User: A lone tryptophan sits on a strand in the site I'm looking at, on a protein of the thioesterase superfamily.

The target sequence is: MARPQLQPREDREVFVVPLDVRPEHIDENNHVNNVVYVGWLQDVGTAHWNARFDDETRARWSWIALRHEIDYLRAIEPGATGVVARTWVGDPQGPRFNRYVRIEDAEGRLCAQGLSEWCLVDAQTLRPARIPAEMLGPFTA

The starting minibinder, 74 residues long, is: GLPPEIVLFALEKGQGRAYLPREFLENASEEEDADAVQNIMKLYKKARKEFKKLTTPEEKAQAAKDLAEKLAKQ

Backbone model:
């Protein structure tokens, strides 16, 4: 059974990223290839992280993907314009921090949605690290 | 193990992103899993250093396949 459509939390910033649909993204079925959506989930999370944290913080920490769950709900056609991603985070749990993404067409229709489970890693030791309490603030509404 | 295409994607991004084999998902926060995560991250770090030197799609695909095999042994 498909899970319910993801909705932003009131206490989380919703970060919006325009997505560029390029010819190389289109598969033999004349729609955006499913693997492209994985790349978009990563790109959007990276954009949000980069927009909210300084160079020192970004150099201190690294992220490793534990899991992506993606629902493909409406195909995106060649030449589509106005496609956007909307992303927000859940609650930190030790070293884990979930990220949610909605991918919408120009009319606001939900084309895909994803949940990504991320693990924070200390960039020097390469070991998992507990999400610092202050890291949540920049992702709140 | 991870498909080489996903490993290639992770190597091309080069932003400290990595993907774990599914069995690590359940235990990533425990002490034993911390060693496993560290080993995985070391493998990605080493592979990315060599990946930067590659110029052909064939070399890059082989590097991704090699890393995928190493990750499967963890």

How do they meet?

Expert: The binder's first helix lies against a target helix, and the following loop runs along the target strand around Ala65. Its second and third helices reach target Arg67 and the loop around Arg127. All structures and binding effects here are computed predictions, not measurements.

User: Which direction does binding move with Q38L?

Expert: Downward, by prediction. Gln38, in the binder's third helix, lies against target Leu126 and hydrogen-bonds to Arg127 and the Thr125 backbone. Leucine's side chain cannot form those bonds, which may explain the drop, though the variant has no reliable pose.

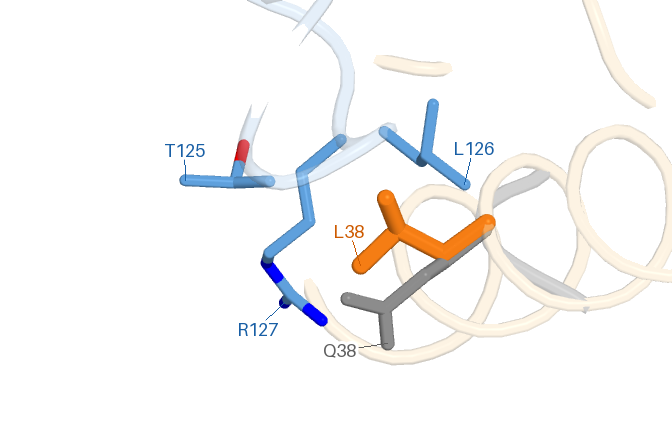
Q38L overlaid on the earlier pose near target Thr125, Leu126 and Arg127, with the old side chain gray, the new one orange and target residues blue. Throughout, dashed lines are the polar contacts of just the one model drawn; the discussion ignores those that don't recur across predictions.

User: If I introduce F9D+L20S, what happens to binding?

Expert: Predicted binding decreases. Binder Phe9 rests on target Val38 and Gly39, and binder Leu20 on target Leu66. Small polar replacements probably cover these nonpolar surfaces poorly, but the new pose is uncertain and neither substitution can be blamed alone.

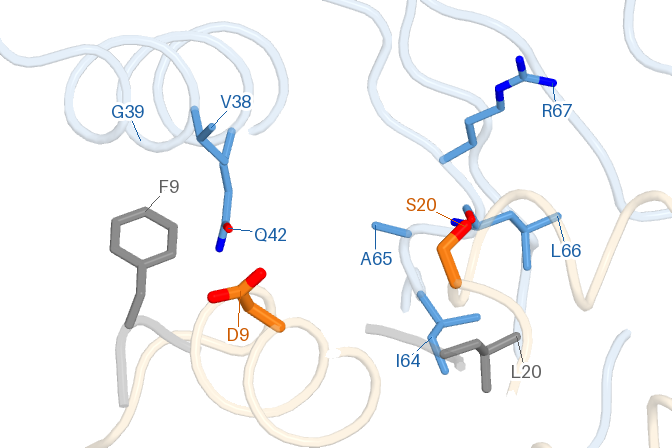
F9D+L20S overlaid on the earlier pose near target Val38, Gly39 and Leu66.

User: Suppose K42V were introduced. What would happen?

Expert: Probably little change in modelled binding. Either side chain at this third-helix position only grazes target Leu126, so there seems little to lose. A salt bridge appears between binder Asp33 and target Arg96 without evident benefit. The starting design remains the parent.

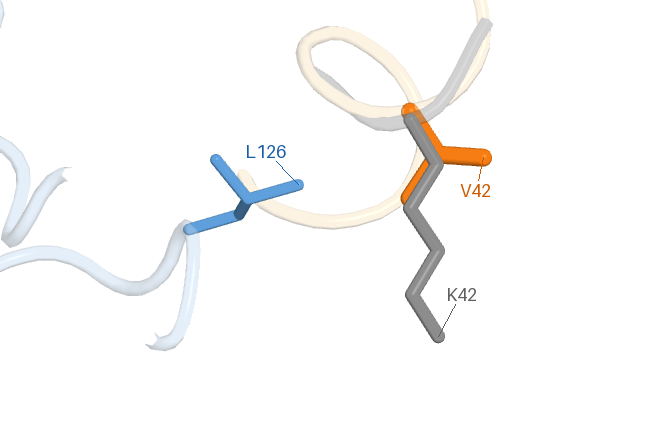
K42V beside target Leu126.

User: Which way does binding move with G16Y+R17V?

Expert: Sharply upward in the prediction, and this variant becomes the parent. In the binder's loop, Gly16 only skims target Ser62 and Trp63, whereas Tyr16 lies against target Ile64 and forms a backbone hydrogen bond with Ala65. Binder Val17 keeps arginine's contact with target Gln42, gives up its hydrogen bond to Thr46 and touches Ala65. Both new residues favor extended backbones, so they may help the loop pair with the strand, although their contributions aren't separated.

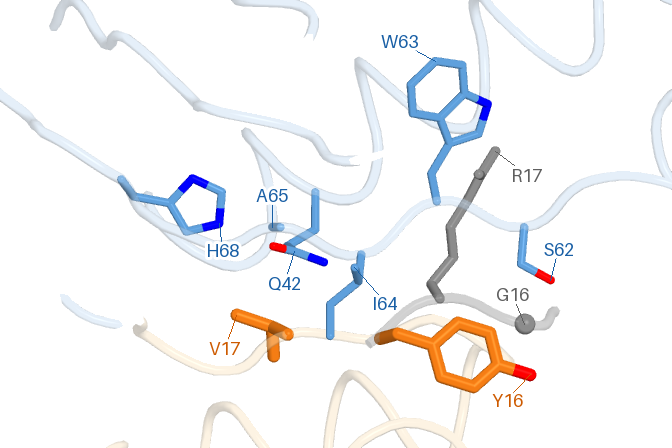
G16Y+R17V near target Gln42, Ile64 and Ala65, with the old binder overlaid on the new pose.

User: What happens if I add E31D+M41I?

Expert: Binding is predicted to decrease. In the binder's third helix, Glu31 forms a salt bridge with target Arg127, which the shorter aspartate hardly reaches. Binder Met41 touches target Ile64, Val121 and Leu126, while isoleucine misses Ile64. Lost reach at either position could be responsible.

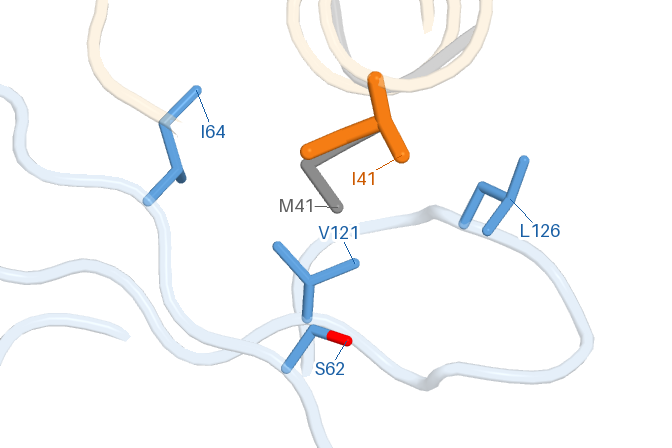
M41I beside target Ile64, Val121 and Leu126.

User: Suppose the binder carried A34L. How would it fare?

Expert: Probably much the same in predicted binding. Binder Ala34 already sits against target Pro128, and leucine finds no further partner, so the extra bulk appears unnecessary.

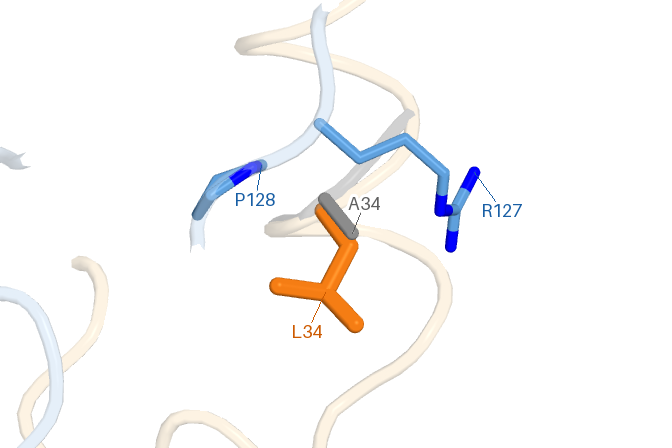
A34L beside target Arg127 and Pro128.

User: Which direction does binding take with R22N?

Expert: Neither; the prediction stays flat. Arg22, in the binder's second helix, sits near the likewise positive target Arg67. Asparagine replaces that pairing with a hydrogen bond, which looks favorable, but binder Val17 loses contact with target Gln42. The changes may offset each other.

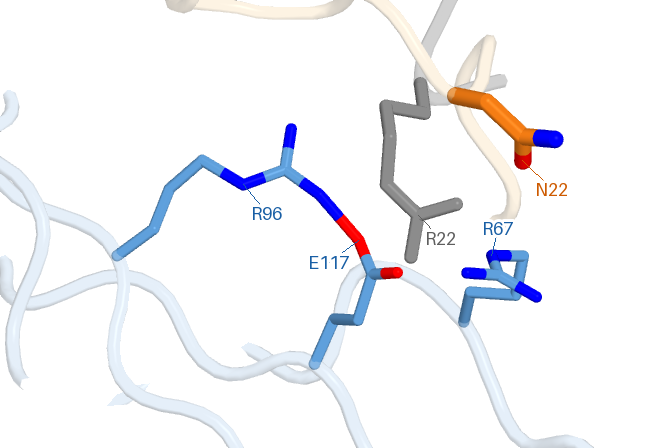
R22N near target Arg67, Arg96 and Glu117.

User: If I introduce A18W+L20S, what happens?

Expert: Predicted binding falls steeply. In the parent, binder Ala18 and Leu20 form backbone hydrogen bonds with target Ala65 and Leu66, respectively. Tryptophan might crowd this pairing, and serine would give up leucine's nonpolar contact with Leu66. The variant cannot be placed reliably, so both ideas remain inferences.

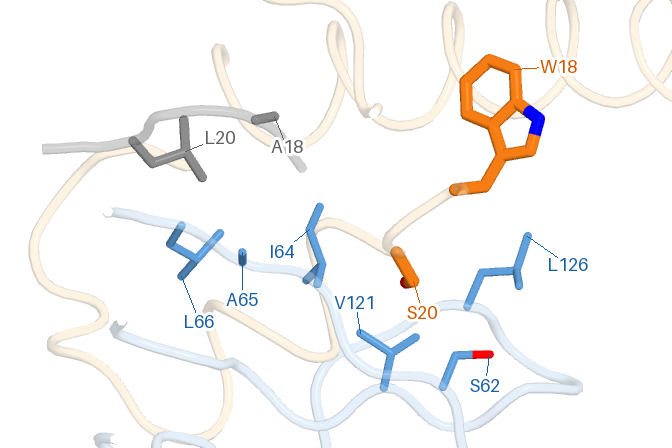
A18W+L20S overlaid on the earlier pose near target Ile64, Ala65 and Leu66.

User: Suppose E5K+D35S were introduced. What would binding do?

Expert: It would be expected to weaken greatly. Binder Glu5 only brushes target Val35, but binder Asp35 forms a salt bridge with target Arg127 that serine cannot reproduce. That loss is a plausible cause, though with paired substitutions and no dependable pose, the charge reversal in the first helix could also matter.

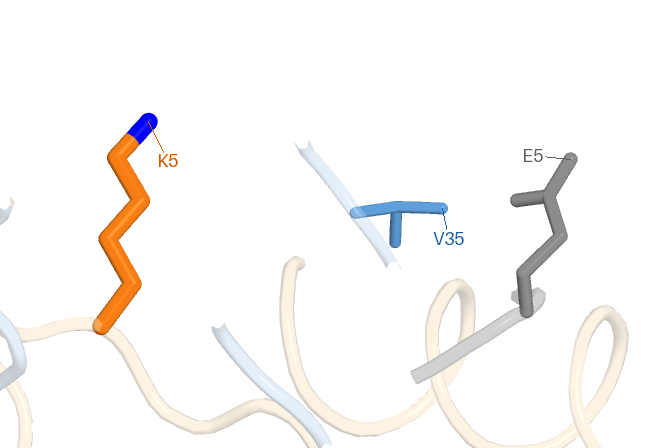
E5K overlaid on the earlier pose near target Val35.

User: Which way does binding go with Y16V+R22K?

Expert: Far downward, as modelled. Binder Val16 keeps tyrosine's contact with target Ile64 and backbone bond to Ala65, while binder Lys22 scarcely reaches target Arg67. Elsewhere, binder Met41 and Lys45 lose touch with target Ile64 and Leu126, respectively. The aromatic ring may support the surrounding packing, but this variant alone cannot establish that.

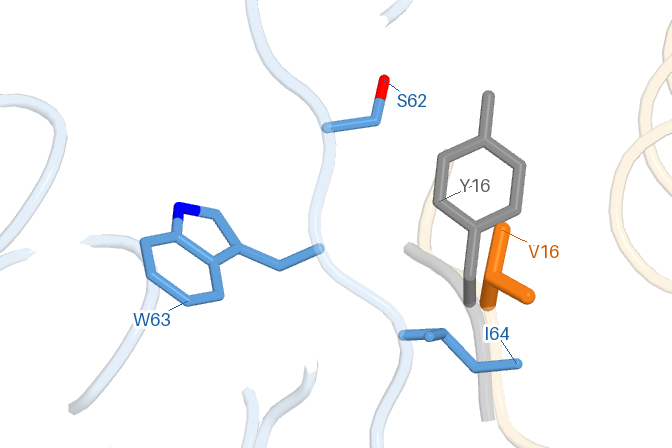
Y16V beside target Ser62, Trp63 and Ile64.

User: What happens to binding if I introduce M41Q?

Expert: It decreases sharply in the prediction. Glutamine still touches target Ile64 and Val121 but loses Leu126, and the salt bridge from binder Glu31 to target Arg127 disappears. Glutamine is close to methionine in size, so the likely problem is a polar amide on a hydrophobic patch.

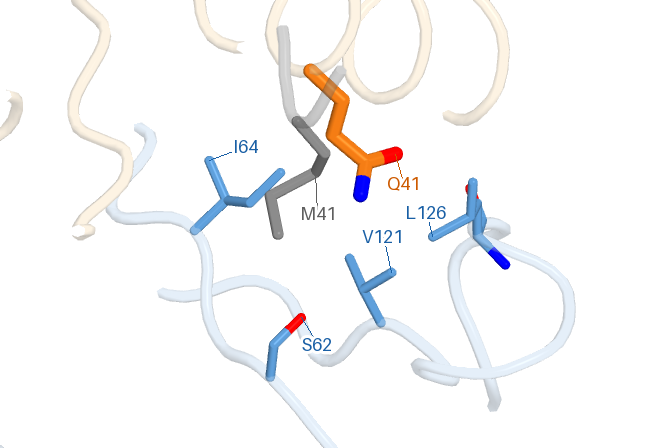
M41Q beside target Ile64, Val121 and Leu126.

User: Suppose D33F were introduced. What would happen?

Expert: Predicted binding would likely improve, making this the new parent. Asp33, in the binder's third helix, has no lasting target contact in the previous parent. Phenylalanine reaches target Leu66, Arg96, Cys119 and Pro128. Covering that largely nonpolar surface apparently outweighs losses elsewhere, including binder Leu20's packing against target Leu66.

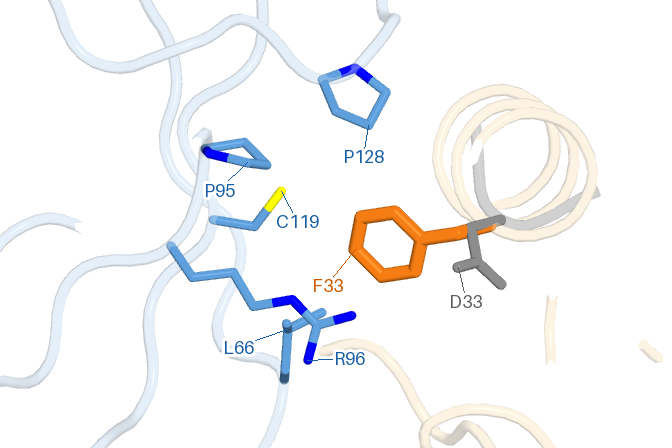
D33F among target Leu66, Arg96, Cys119 and Pro128.

User: Which direction does binding move with Y19D?

Expert: Upward, by prediction, and the substitution is carried forward. Binder Tyr19 touches the target in the starting design but has no stable partner in the parent. Aspartate forms a salt bridge with target Arg67 and a backbone hydrogen bond with Leu66. It plausibly supplies a complementary charge while extending the loop's pairing with the strand.

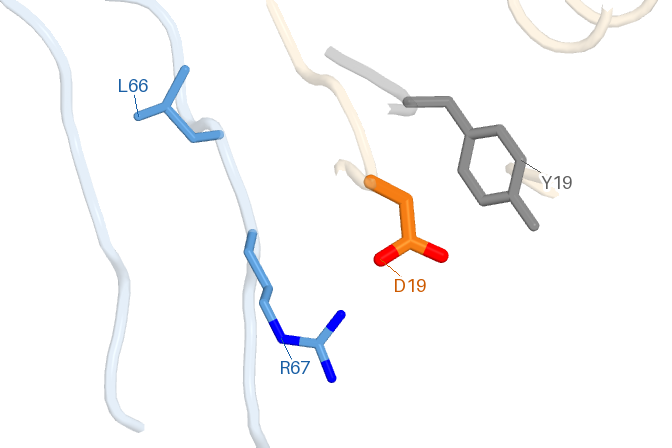
Y19D beside target Leu66 and Arg67.

User: If I add R22Q+E31Y, what happens?

Expert: Computed binding stays put. Binder Gln22 hydrogen-bonds to target Arg67, removing a like-charge pairing but also the salt bridge that Arg22 now makes with target Glu69. Binder Tyr31 gives up glutamate's bridge to target Arg127, and binder Asp19 loses its own to Arg67. The contacts don't readily explain why these losses cost so little.

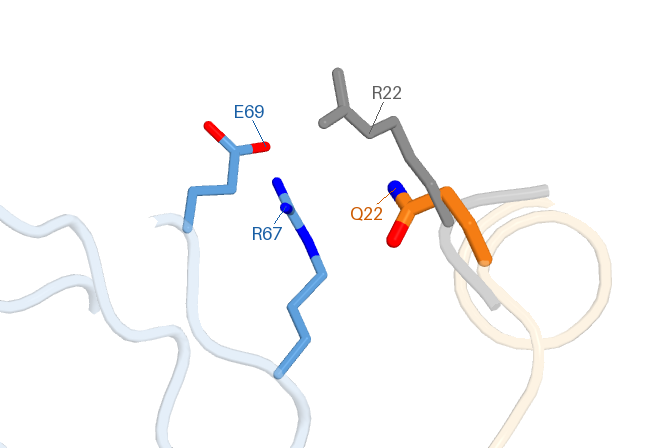
R22Q beside target Arg67 and Glu69.

User: Suppose the binder carried M41W. What would binding do?

Expert: It would be expected to weaken severely. Tryptophan retains methionine's contacts with target Ile64, Val121 and Leu126 and adds Ser62 and Trp63. However, binder Gln15 loses its hold on target Gln42, and binder Lys13 its packing against target Asp43. The rigid ring may shift the binder's seating, so touching more residues need not mean fitting better.

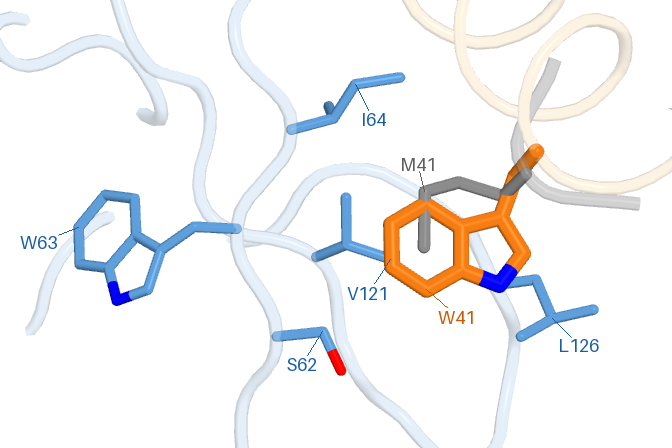
M41W among target Ser62, Trp63, Ile64, Val121 and Leu126.

User: Where does binding move with F9H+V37L?

Expert: Nowhere; it is predicted to stay level. Binder His9 keeps phenylalanine's contact with target Gly39 and hydrogen-bonds to Asp43. Binder Leu37 reaches beyond target Pro128 to Ile64, Leu66 and Cys119. Losses elsewhere, including the bridge from binder Asp19 to target Arg67, may cancel these gains.

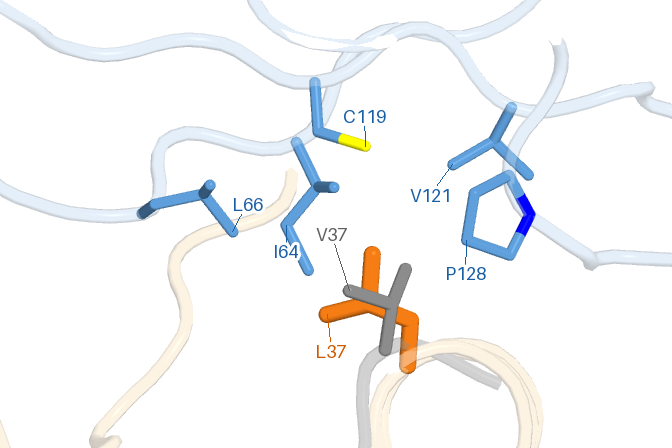
V37L among target Ile64, Leu66, Cys119 and Pro128.

User: What happens if I introduce R22K alone?

Expert: Predicted binding holds steady, and the parent stays. Lysine rests against target Arg67 without arginine's salt bridge to Glu69. This tolerance suggests that Y16V drove the drop with Y16V+R22K, although the parents differ.

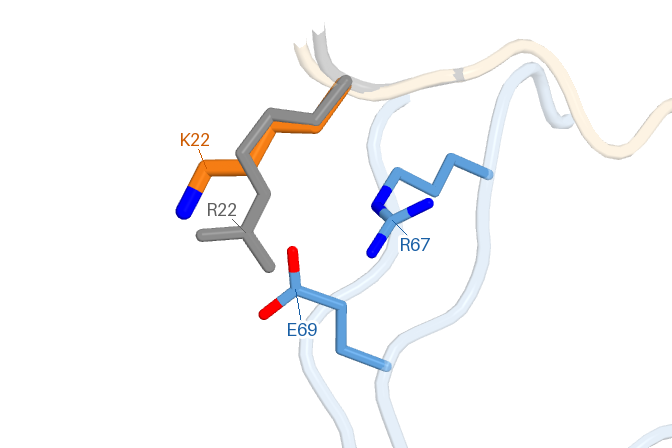
R22K beside target Arg67 and Glu69.

User: Which design ranks best overall?

Expert: The variant carrying G16Y+R17V+Y19D+D33F. Its predicted binding is far better than the start's, and its interface is modelled with confidence.

Its sequence is: GLPPEIVLFALEKGQYVADLPREFLENASEEEFADAVQNIMKLYKKARKEFKKLTTPEEKAQAAKDLAEKLAKQ

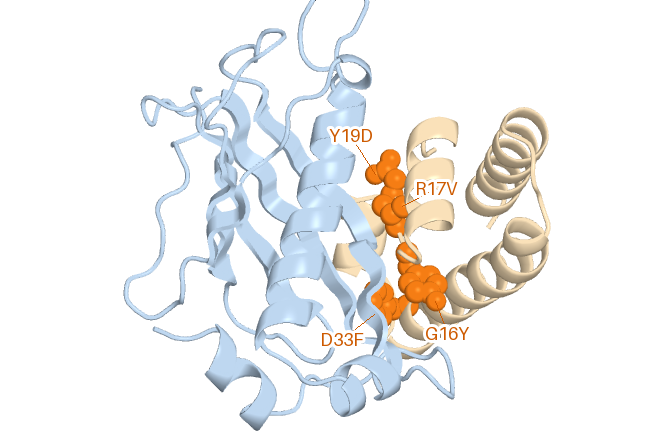
The whole final complex, with the target pale blue, the binder pale orange and the side chains that differ from the start as orange spheres.

User: What does this target want from a binder?

Expert: The predictions favor a loop whose backbone pairs with target Ala65 and Leu66, with binder Tyr16 and Val17 together and an aspartate at position 19 facing target Arg67. On the binder's third helix, they favor phenylalanine at 33, over target Leu66, Cys119 and Pro128, and a flexible, nonpolar methionine at 41, over target Ile64, Val121 and Leu126. They also favor keeping binder Gln38, and probably Asp35, as polar partners for target Arg127.

They argue against a polar or very bulky residue at binder position 41. Paired substitutions suggest, less firmly, avoiding isoleucine there, aspartate at 9, valine at 16, tryptophan at 18 and serine at 20. Binder positions 22, 34 and 42 tolerate the replacements tried, with no predicted gain.